# Nanobody variants against a Sen15 domain protein

The target is a tRNA-splicing endonuclease subunit Sen15 domain-containing protein from Agaricomycetes.

Target sequence: MNQHPSYTVLEPLMAKYPRASGSLFQAYNDIVYAQEWCDVEVVDLEKCARGAIKGRKKSSNVDMHIVPCTLSEKLSTQLLNDAFVSLGEPSEIYLATTSEDASIVYYKISTGIVKPPM

Starting nanobody, numbered sequentially rather than by an antibody scheme: QVQLQESGGGLVQAGGSLRLSCTTSGRTSNIAIVSWFRQAPGEEREFVGAIFLDGGRTYYADSVKGRFTISRDNAKNTFYLQMNSLKTEDTAVYYCAAVEYPRGGFDEDSYQYWGQGTQVTVSS

This is the structural model for those sequences.
């Protein structure tokens, strides 16, 4: 058996987006193995230069969307808008912010936070 | 501990080929991934490609895909980077790196062990 089954799932997107691959790996493992979400799949967010994660918590019928990033990177409103569009315009997404010690903090981003036209 | 040593670097003309070697020693039985990185002067270190020891699958950065090939000698703990159709943009110090257990992605912060590097210079 492979040392970590997540590499089989994630390898294509990790190779395509190496600089974002660490945050994707950490978030995926947290979602799949620590939190044990259901129906987990990875999504190629080409406009955001990263993979994202779609799935549901065990007892939930609601799809959730996780966008991995590192603590040190700055995300623009354009990148967030591109993520929402690419993920099918959900009402919210969760940023999985990873740090060097592999800790993860999730921030909920709702469509109301993506500034409406003024 | 695991030690890595690159060799085979040198001067080569554009369009030429070069083969780098990464020899591993020490407690190597738990190595899961071996990767090649490169760093040109004034640039950040960039991922070149990886080989997974279980199954031997390989992955490459877009900039080298189709030109570079990673392989290993199962009889020895040696990994190769075959570089074909070399361009002046391939000039860099090349490093091999390894991780014992999957800990992260293909970014440099995910790797536990690093070689000292070998210089590849591609002349026009």
């Amino acid at each position: 058996m492979n040392q970590h089954p997540s590499y089989t799932v994630l390898e294509p997107l990790m190779a395509k987006y190496p600089r974002a691959s660490g945050s994707l790996f950490q978030a995926y493992n947290d979602i799949v193995y620590a939190q044990e979400w259901c129906d987990v799949e990875v999504v190629d967010l080409e406009k955001c230069a990263r993979g994202a994660i779609k799935g549901r918590k065990k007892s939930s019928n609601v799809d959730m969307h996780i966008v991995p990033c590192t603590l040190s990177e700055k995300l623009s409103t354009q990148l967030l808008n591109d993520a929402f569009v690419s993920l099918g315009e959900p009402s919210e997404i969760y940023l999985a912010t990873t740090s060097e010690d592999a800790s993860i903090v999730y921030y909920k981003i709702s469509t109301g936070i993506v500034k409406p036209p003024m | 501990q695991v030690q890595l040593q690159e060799s085979g670097g040198g001067l080569v003309q554009a369009g030429g080929s070069l083969r780098l070697s990464c020899t591993t020693s020490g407690r190597t039985s738990n190595i899961a991934i071996v990767s090649w990185f490169r760093q040109a002067p004034g640039e950040e270190r960039e991922f070149v490609g990886a080989i997974f020891l279980d199954g031997g699958r390989t992955y490459y950065a877009d900039s080298v895909k189709g030109r570079f090939t990673i392989s290993r000698d199962n009889a020895k703990n040696t990994f190769y980077l075959q570089m074909n159709s070399l361009k002046t943009e391939d000039t860099a110090v090349y490093y091999c790196a390894a991780v014992e257990y999957p800990r992260g992605g293909f970014d440099e912060d995910s790797y536990q062990y690093w070689g000292q590097g070998t210089q590849v210079t591609v002349s026009s």

Every structure and every change in binding described here is computed, not measured.

## I33V + R57E

The first mutant shortens the binder's Ile33 in CDR1 and reverses the charge of Arg57 in CDR2. The starting design has no reliable pose, so neither residue has known partners. If we can afford only mutants predicted to improve binding, does this one qualify?

It doesn't; predicted binding goes down. The mutant cannot be placed reliably either, so contacts offer no explanation. The start remains the parent sequence.

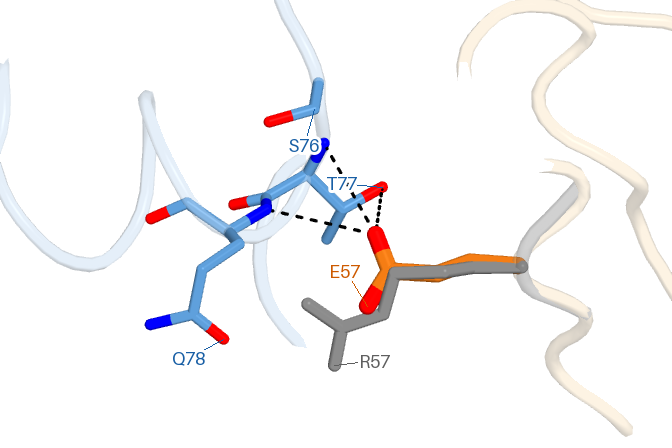
R57E near target Ser76, Thr77 and Gln78, with the old binder laid onto the new pose, the old side chain gray, the new one orange and target residues blue. These views use one predicted model apiece and draw its polar contacts as dashes; the text follows the consensus of the predictions, so the two can differ.

## G55S

Gly55 in the binder's CDR2, whose partners are also unknown, gains a small hydroxyl side chain. Which bin does G55S belong in: stronger binder, weaker binder or no change?

Weaker binder, by prediction. The pose is still uncertain and suggests no reason, and the parent sequence stays.

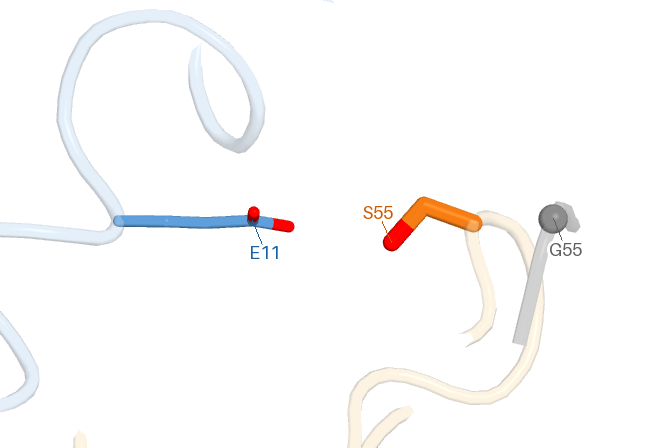
G55S with target Glu11.

## A32Y + D54L

The binder's Ala32 in CDR1 becomes a bulky tyrosine, and Asp54 in CDR2 a nonpolar leucine. Neither has contacts we can trust. Is predicted binding up, down or flat?

Down. With no dependable pose and both replacements made together, we cannot say which does the harm. Neither is kept.

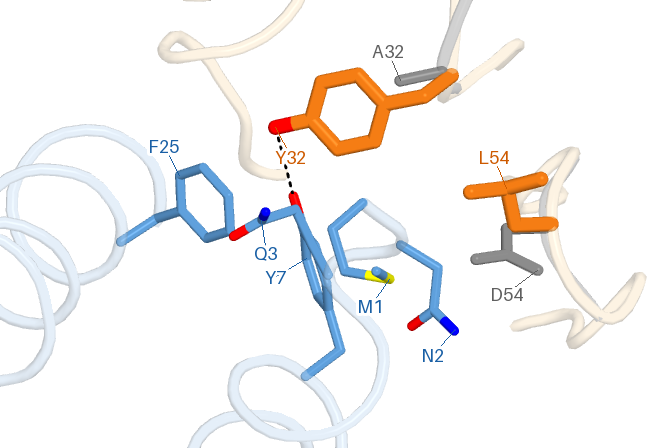
A32Y + D54L with target Met1, Asn2, Gln3, Tyr7 and Phe25, the old binder laid onto the new pose.

## F106L

In the binder's CDR3, Phe106, likewise without known partners, trades its aromatic ring for a smaller, branched side chain. Does F106L improve predicted binding?

Yes, greatly, and the binder now takes a well-defined pose. Leu106 rests against the target's helical residues Met14 and Ala15, and its backbone hydrogen-bonds to target Ser21. Leucine probably fits a nonpolar surface where the rigid ring is too bulky. This mutant becomes the parent sequence.

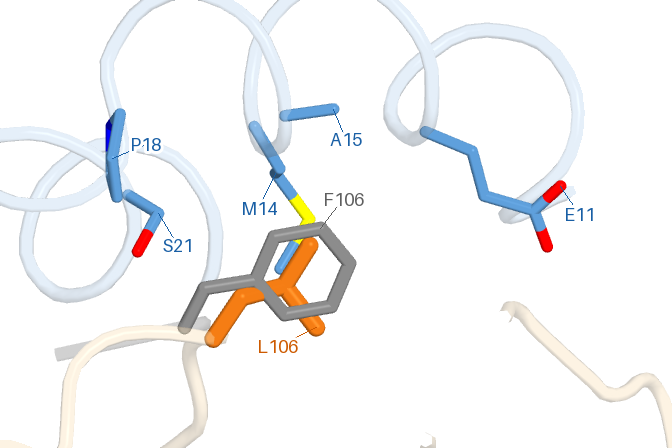
F106L with target Glu11, Met14, Ala15, Pro18 and Ser21.

## G55S + Y111A

Serine goes into binder position 55 again, while Tyr111 in CDR3 is cut back to alanine. Neither old residue touches the target consistently. On a budget reserved for predicted improvements, does this pair qualify?

It does; modelled binding goes up. Ser55 hydrogen-bonds to target Glu11, while Ala111 has no steady partner. The pose also shifts: binder Ala32 and Ile33 settle against target Tyr7, and framework Phe47 against target Pro18. Ile33 leaves target Phe25, and binder Pro102 loses its backbone hydrogen bond to target Asn29 and its contact with target Ala102.

A hydroxyl suits a carboxylate, so Ser55 may help once the binder is seated. Yet G55S alone hurts the starting design, and nothing here separates it from Y111A. Both replacements join F106L in the parent sequence.

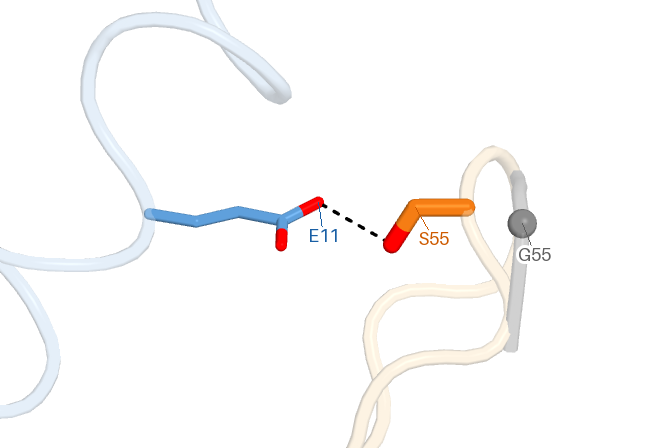
G55S with target Glu11, the old binder laid onto the new pose.

## F52L

The binder's Phe52 in CDR2 lies against target Tyr7, Glu11 and Met14, on successive turns of a helix. With leucine here, do we expect a stronger binder, a weaker one or no change?

A far weaker one, by prediction. Leu52 keeps only Tyr7. The binder also loses Ser55's bond to Glu11 and the contacts of Ala32 and Arg103 with Tyr7, and new CDR3 contacts with target Tyr7, Ser21 and Glu100 do not compensate. The broad ring seems to span a stretch of helix that leucine cannot, so Phe52 stays.

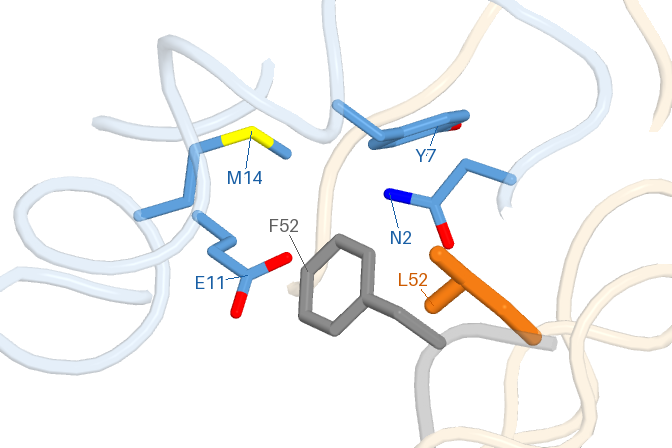
F52L with target Asn2, Tyr7, Glu11 and Met14.

## G105E

Gly105 in the binder's CDR3 just grazes target Met14, Ser21 and Gly22. Up, down or flat: where does predicted binding go with glutamate here?

Sharply down, and the pose becomes uncertain. There may be no room for a charged side chain so near the target, or the loop may need glycine's backbone freedom. The parent sequence is unchanged.

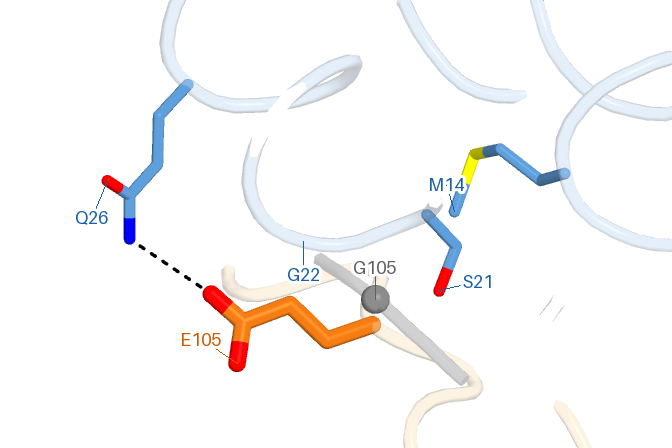
G105E with target Met14, Ser21, Gly22 and Gln26.

## F52H + G104T

Binder Phe52, which covers target Tyr7, Glu11 and Met14, becomes histidine. Gly104 in CDR3, in faint contact with target Tyr7, Met14, Gly22 and Phe25, becomes threonine. Does the pair improve binding?

No, predicted binding is much worse, and the binder can no longer be placed with confidence. A smaller, polar ring may cover the helix poorly, and a branched residue may strain the loop, but we cannot separate the effects. Both are dropped.

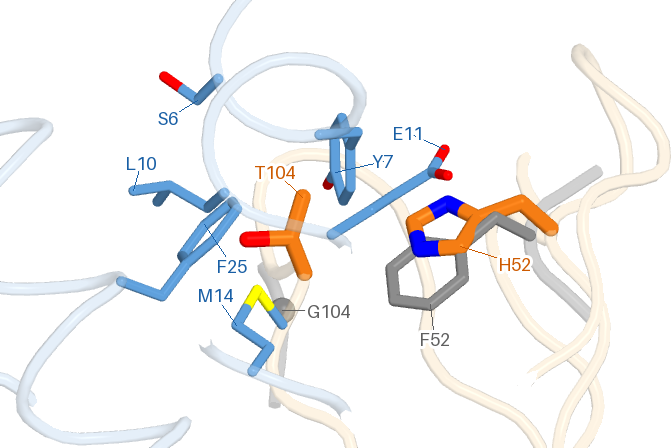
F52H + G104T laid onto the earlier pose, with target Ser6, Tyr7, Leu10, Glu11, Met14 and Phe25.

## R57Y + E100D

Binder Arg57, which forms a salt bridge with target Glu11, becomes tyrosine. The binder's own Glu100 in CDR3, which only brushes target Tyr7, shortens to aspartate. If we pay only for predicted gains, is this mutant worth making?

It isn't; computed binding falls steeply. Tyr57 hardly reaches Glu11, and Asp100 has no steady partner. Binder Ser55 also loses target Glu11, Phe52 loses target Met14, and the backbone hydrogen bonds of CDR3 rearrange. Removing the positive charge beside Glu11 is the likelier cause, although E100D may contribute. We keep the parent sequence.

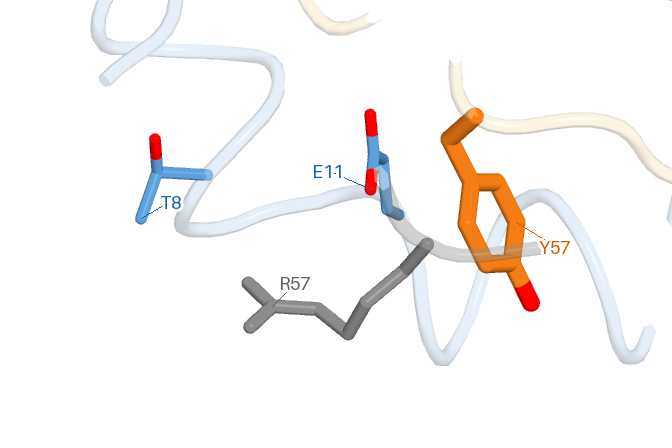
R57Y with target Thr8 and Glu11.

## D107S

Asp107 in the binder's CDR3 lies against target Arg19. Its backbone hydrogen-bonds to target Ser21 and the Pro18 backbone, and its side chain to Ser21 and the Gly22 backbone. How should we sort D107S: stronger, weaker or unchanged?

Weaker, in the prediction. Ser107 retains the bonds made by its backbone and the Arg19 contact, but the side-chain bonds disappear. A short hydroxyl probably cannot stand in for a carboxylate that bridges Ser21 and Gly22. Asp107 stays.

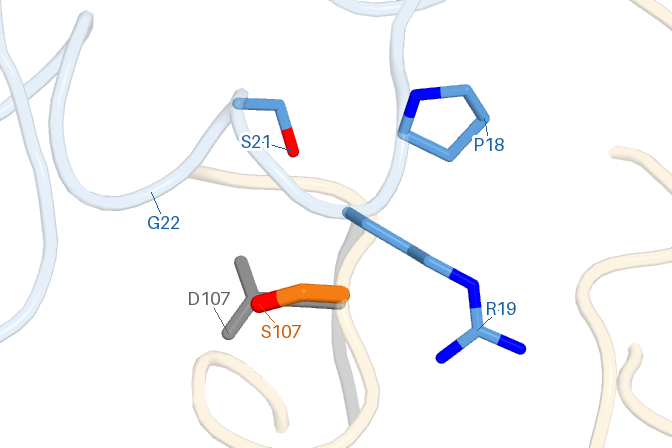
D107S with target Pro18, Arg19, Ser21 and Gly22.

## D107I + S110A

Now binder Asp107, with its bonds to target Pro18, Ser21 and Gly22, becomes isoleucine. Ser110 in CDR3, which skims target Gly22, becomes alanine. Does predicted binding rise, fall or hold?

It falls a long way, and no reliable pose remains. Isoleucine's side chain cannot hydrogen-bond and may crowd this polar spot, though S110A could share the blame. Neither is carried forward.

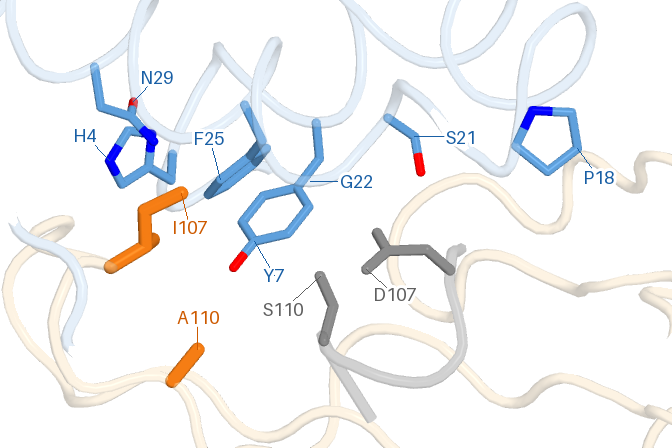
D107I + S110A laid onto the earlier pose, with target residues including Pro18, Ser21, Gly22 and Phe25.

## L106M

In the parent sequence, binder Leu106 nestles against target Met14, Ala15 and Pro18, with its backbone bonded to Ser21. Does a longer, unbranched methionine improve binding?

No, predicted binding is worse. Met106 keeps those contacts and also presses on Ser21, while binder Tyr101 reaches target Met1. The contacts do not explain the loss, though a more flexible side chain may cost more to hold still. Leucine is retained.

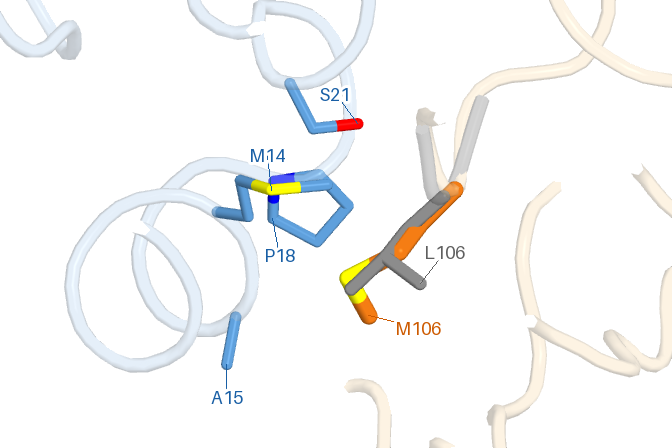
L106M with target Met14, Ala15, Pro18 and Ser21.

## R103K + G104R

Arg103 in the binder's CDR3, whose backbone hydrogen-bonds to target Tyr7, becomes lysine. Gly104, lightly touching target Tyr7, Met14, Gly22 and Phe25, becomes arginine. Does this mutant earn a share of a budget meant for better binders?

It doesn't; predicted binding drops sharply. Arg104 lies against Tyr7 and Phe25, but Lys103 lacks the backbone bond and only grazes Phe25. Binder Ala32 and Ile33 leave target Tyr7, and Tyr101 leaves target His4. Binder Tyr59 gains target Pro12, while Asp54 comes close to the like charge of target Glu11. Bulk at 104 plausibly displaces its neighbours, though R103K may matter too. The parent sequence stands.

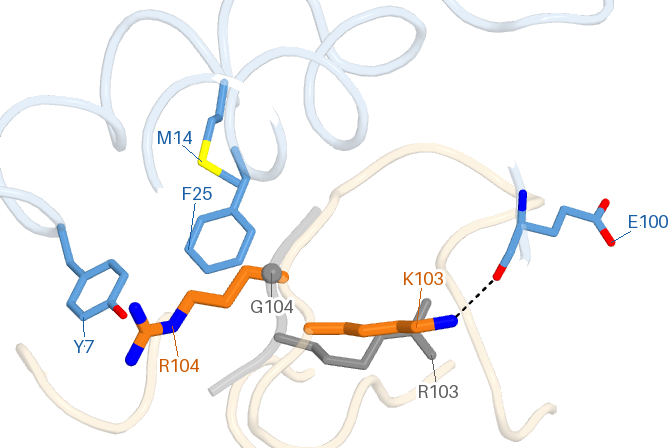
R103K + G104R with target Tyr7, Met14, Phe25 and Glu100.

## G104V

Here binder Gly104 alone changes, putting valine where glycine skims target Tyr7, Met14, Gly22 and Phe25. Which bin this time: stronger, weaker or no change?

Weaker, as modelled. Val104 meets Phe25, binder Asn30 hydrogen-bonds to target His4, and binder Tyr59 reaches target Pro12. However, target Tyr7 loses binder Ala32, Ile33 and the Arg103 backbone bond. This single replacement suggests that glycine lets the loops close around Tyr7, and Gly104 stays.

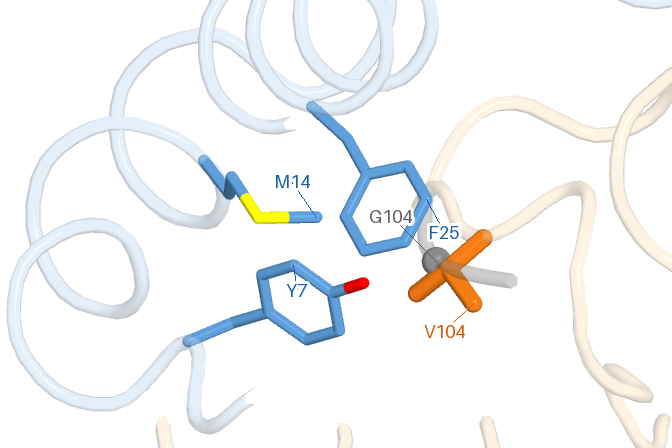
G104V with target Tyr7, Met14 and Phe25.

## D54G + G104I

Binder Asp54, barely within reach of target loop residues Asn2 and Gln3, becomes glycine. Gly104, with its light contacts around target Tyr7 and Phe25, becomes isoleucine. Is expected binding up, down or flat?

Down. Gly54 only brushes Gln3. Ile104 rests on Tyr7 and Phe25, but binder Ile33 and Arg103 lose their hold on Tyr7, and the Asp107 side chain loses target Ser21. This again fits a preference for glycine at 104, with the share of D54G unresolved. Neither is kept.

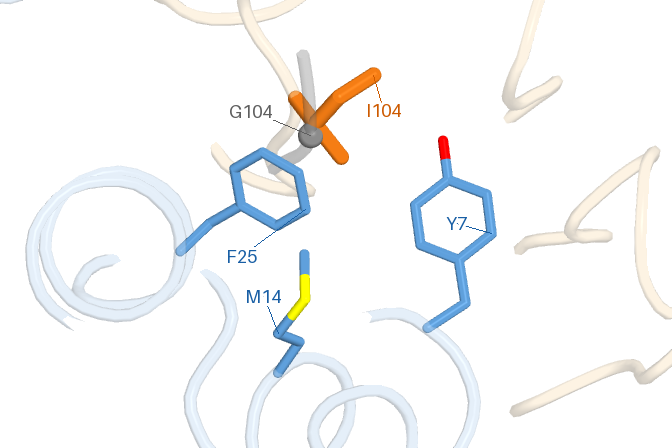
G104I with target Tyr7, Met14 and Phe25.

## F52Y + E100L

Binder Phe52, lying across target Tyr7, Glu11 and Met14, gains a hydroxyl. Binder Glu100, at the edge of target Tyr7, becomes leucine. Does this improve predicted binding?

No, it makes it far worse. Tyr52 holds only Tyr7, and Leu100 finds no steady partner. Binder Ala32 and Ile33 lose Tyr7, and Ser55 loses Glu11. The hydroxyl may push the ring out of place, although E100L could also disturb CDR3. The parent sequence remains.

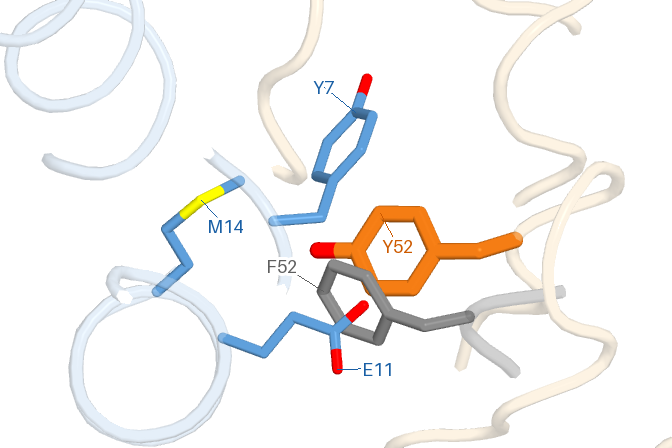
F52Y with target Tyr7, Glu11 and Met14.

## What this target wants from a binder

The best design is G55S + F106L + Y111A, which has a confidently modelled interface and is predicted to bind far better than the start.

Final sequence: QVQLQESGGGLVQAGGSLRLSCTTSGRTSNIAIVSWFRQAPGEEREFVGAIFLDSGRTYYADSVKGRFTISRDNAKNTFYLQMNSLKTEDTAVYYCAAVEYPRGGLDEDSAQYWGQGTQVTVSS

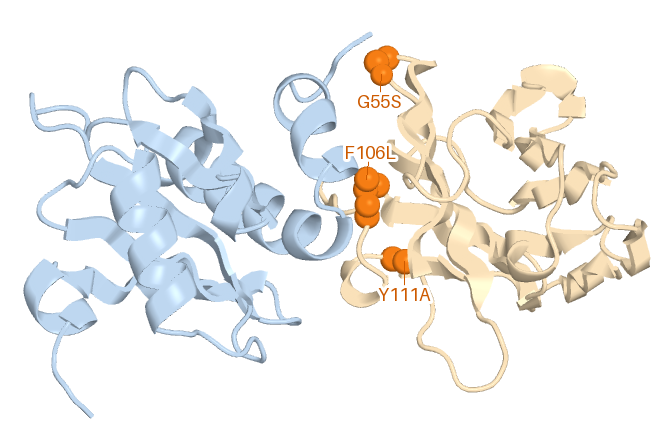
The final complex, with the target pale blue, the binder pale orange and the side chains of G55S + F106L + Y111A as orange spheres.

The predictions favor closely fitted nonpolar side chains along the target's helical surface. Binder Phe52 spans target Tyr7, Glu11 and Met14, and binder Leu106 covers target Met14, Ala15 and Pro18, with framework Phe47 also on Pro18. Target Tyr7 is further surrounded by binder Ala32, Ile33, Tyr101 and the Arg103 backbone.

They also favor matched polar partners. Target Glu11 takes a positive charge from binder Arg57 and hydrogen bonds from Ser55 and Tyr59, while target Ser21 and Gly22 pair with the carboxylate of binder Asp107. Binder positions 104 and 105 do best as glycine, and position 111 needs no large side chain.

The predictions argue against enlarging those glycines, removing the charge at 57 or 107, or using phenylalanine or methionine at 106. Every mutant that replaces Phe52 also fares much worse. Some of this evidence, including that for Arg57, comes from paired replacements and is less certain. Added contacts are no guarantee of better predicted binding, especially when they cost the binder its hold on target Tyr7 or Glu11.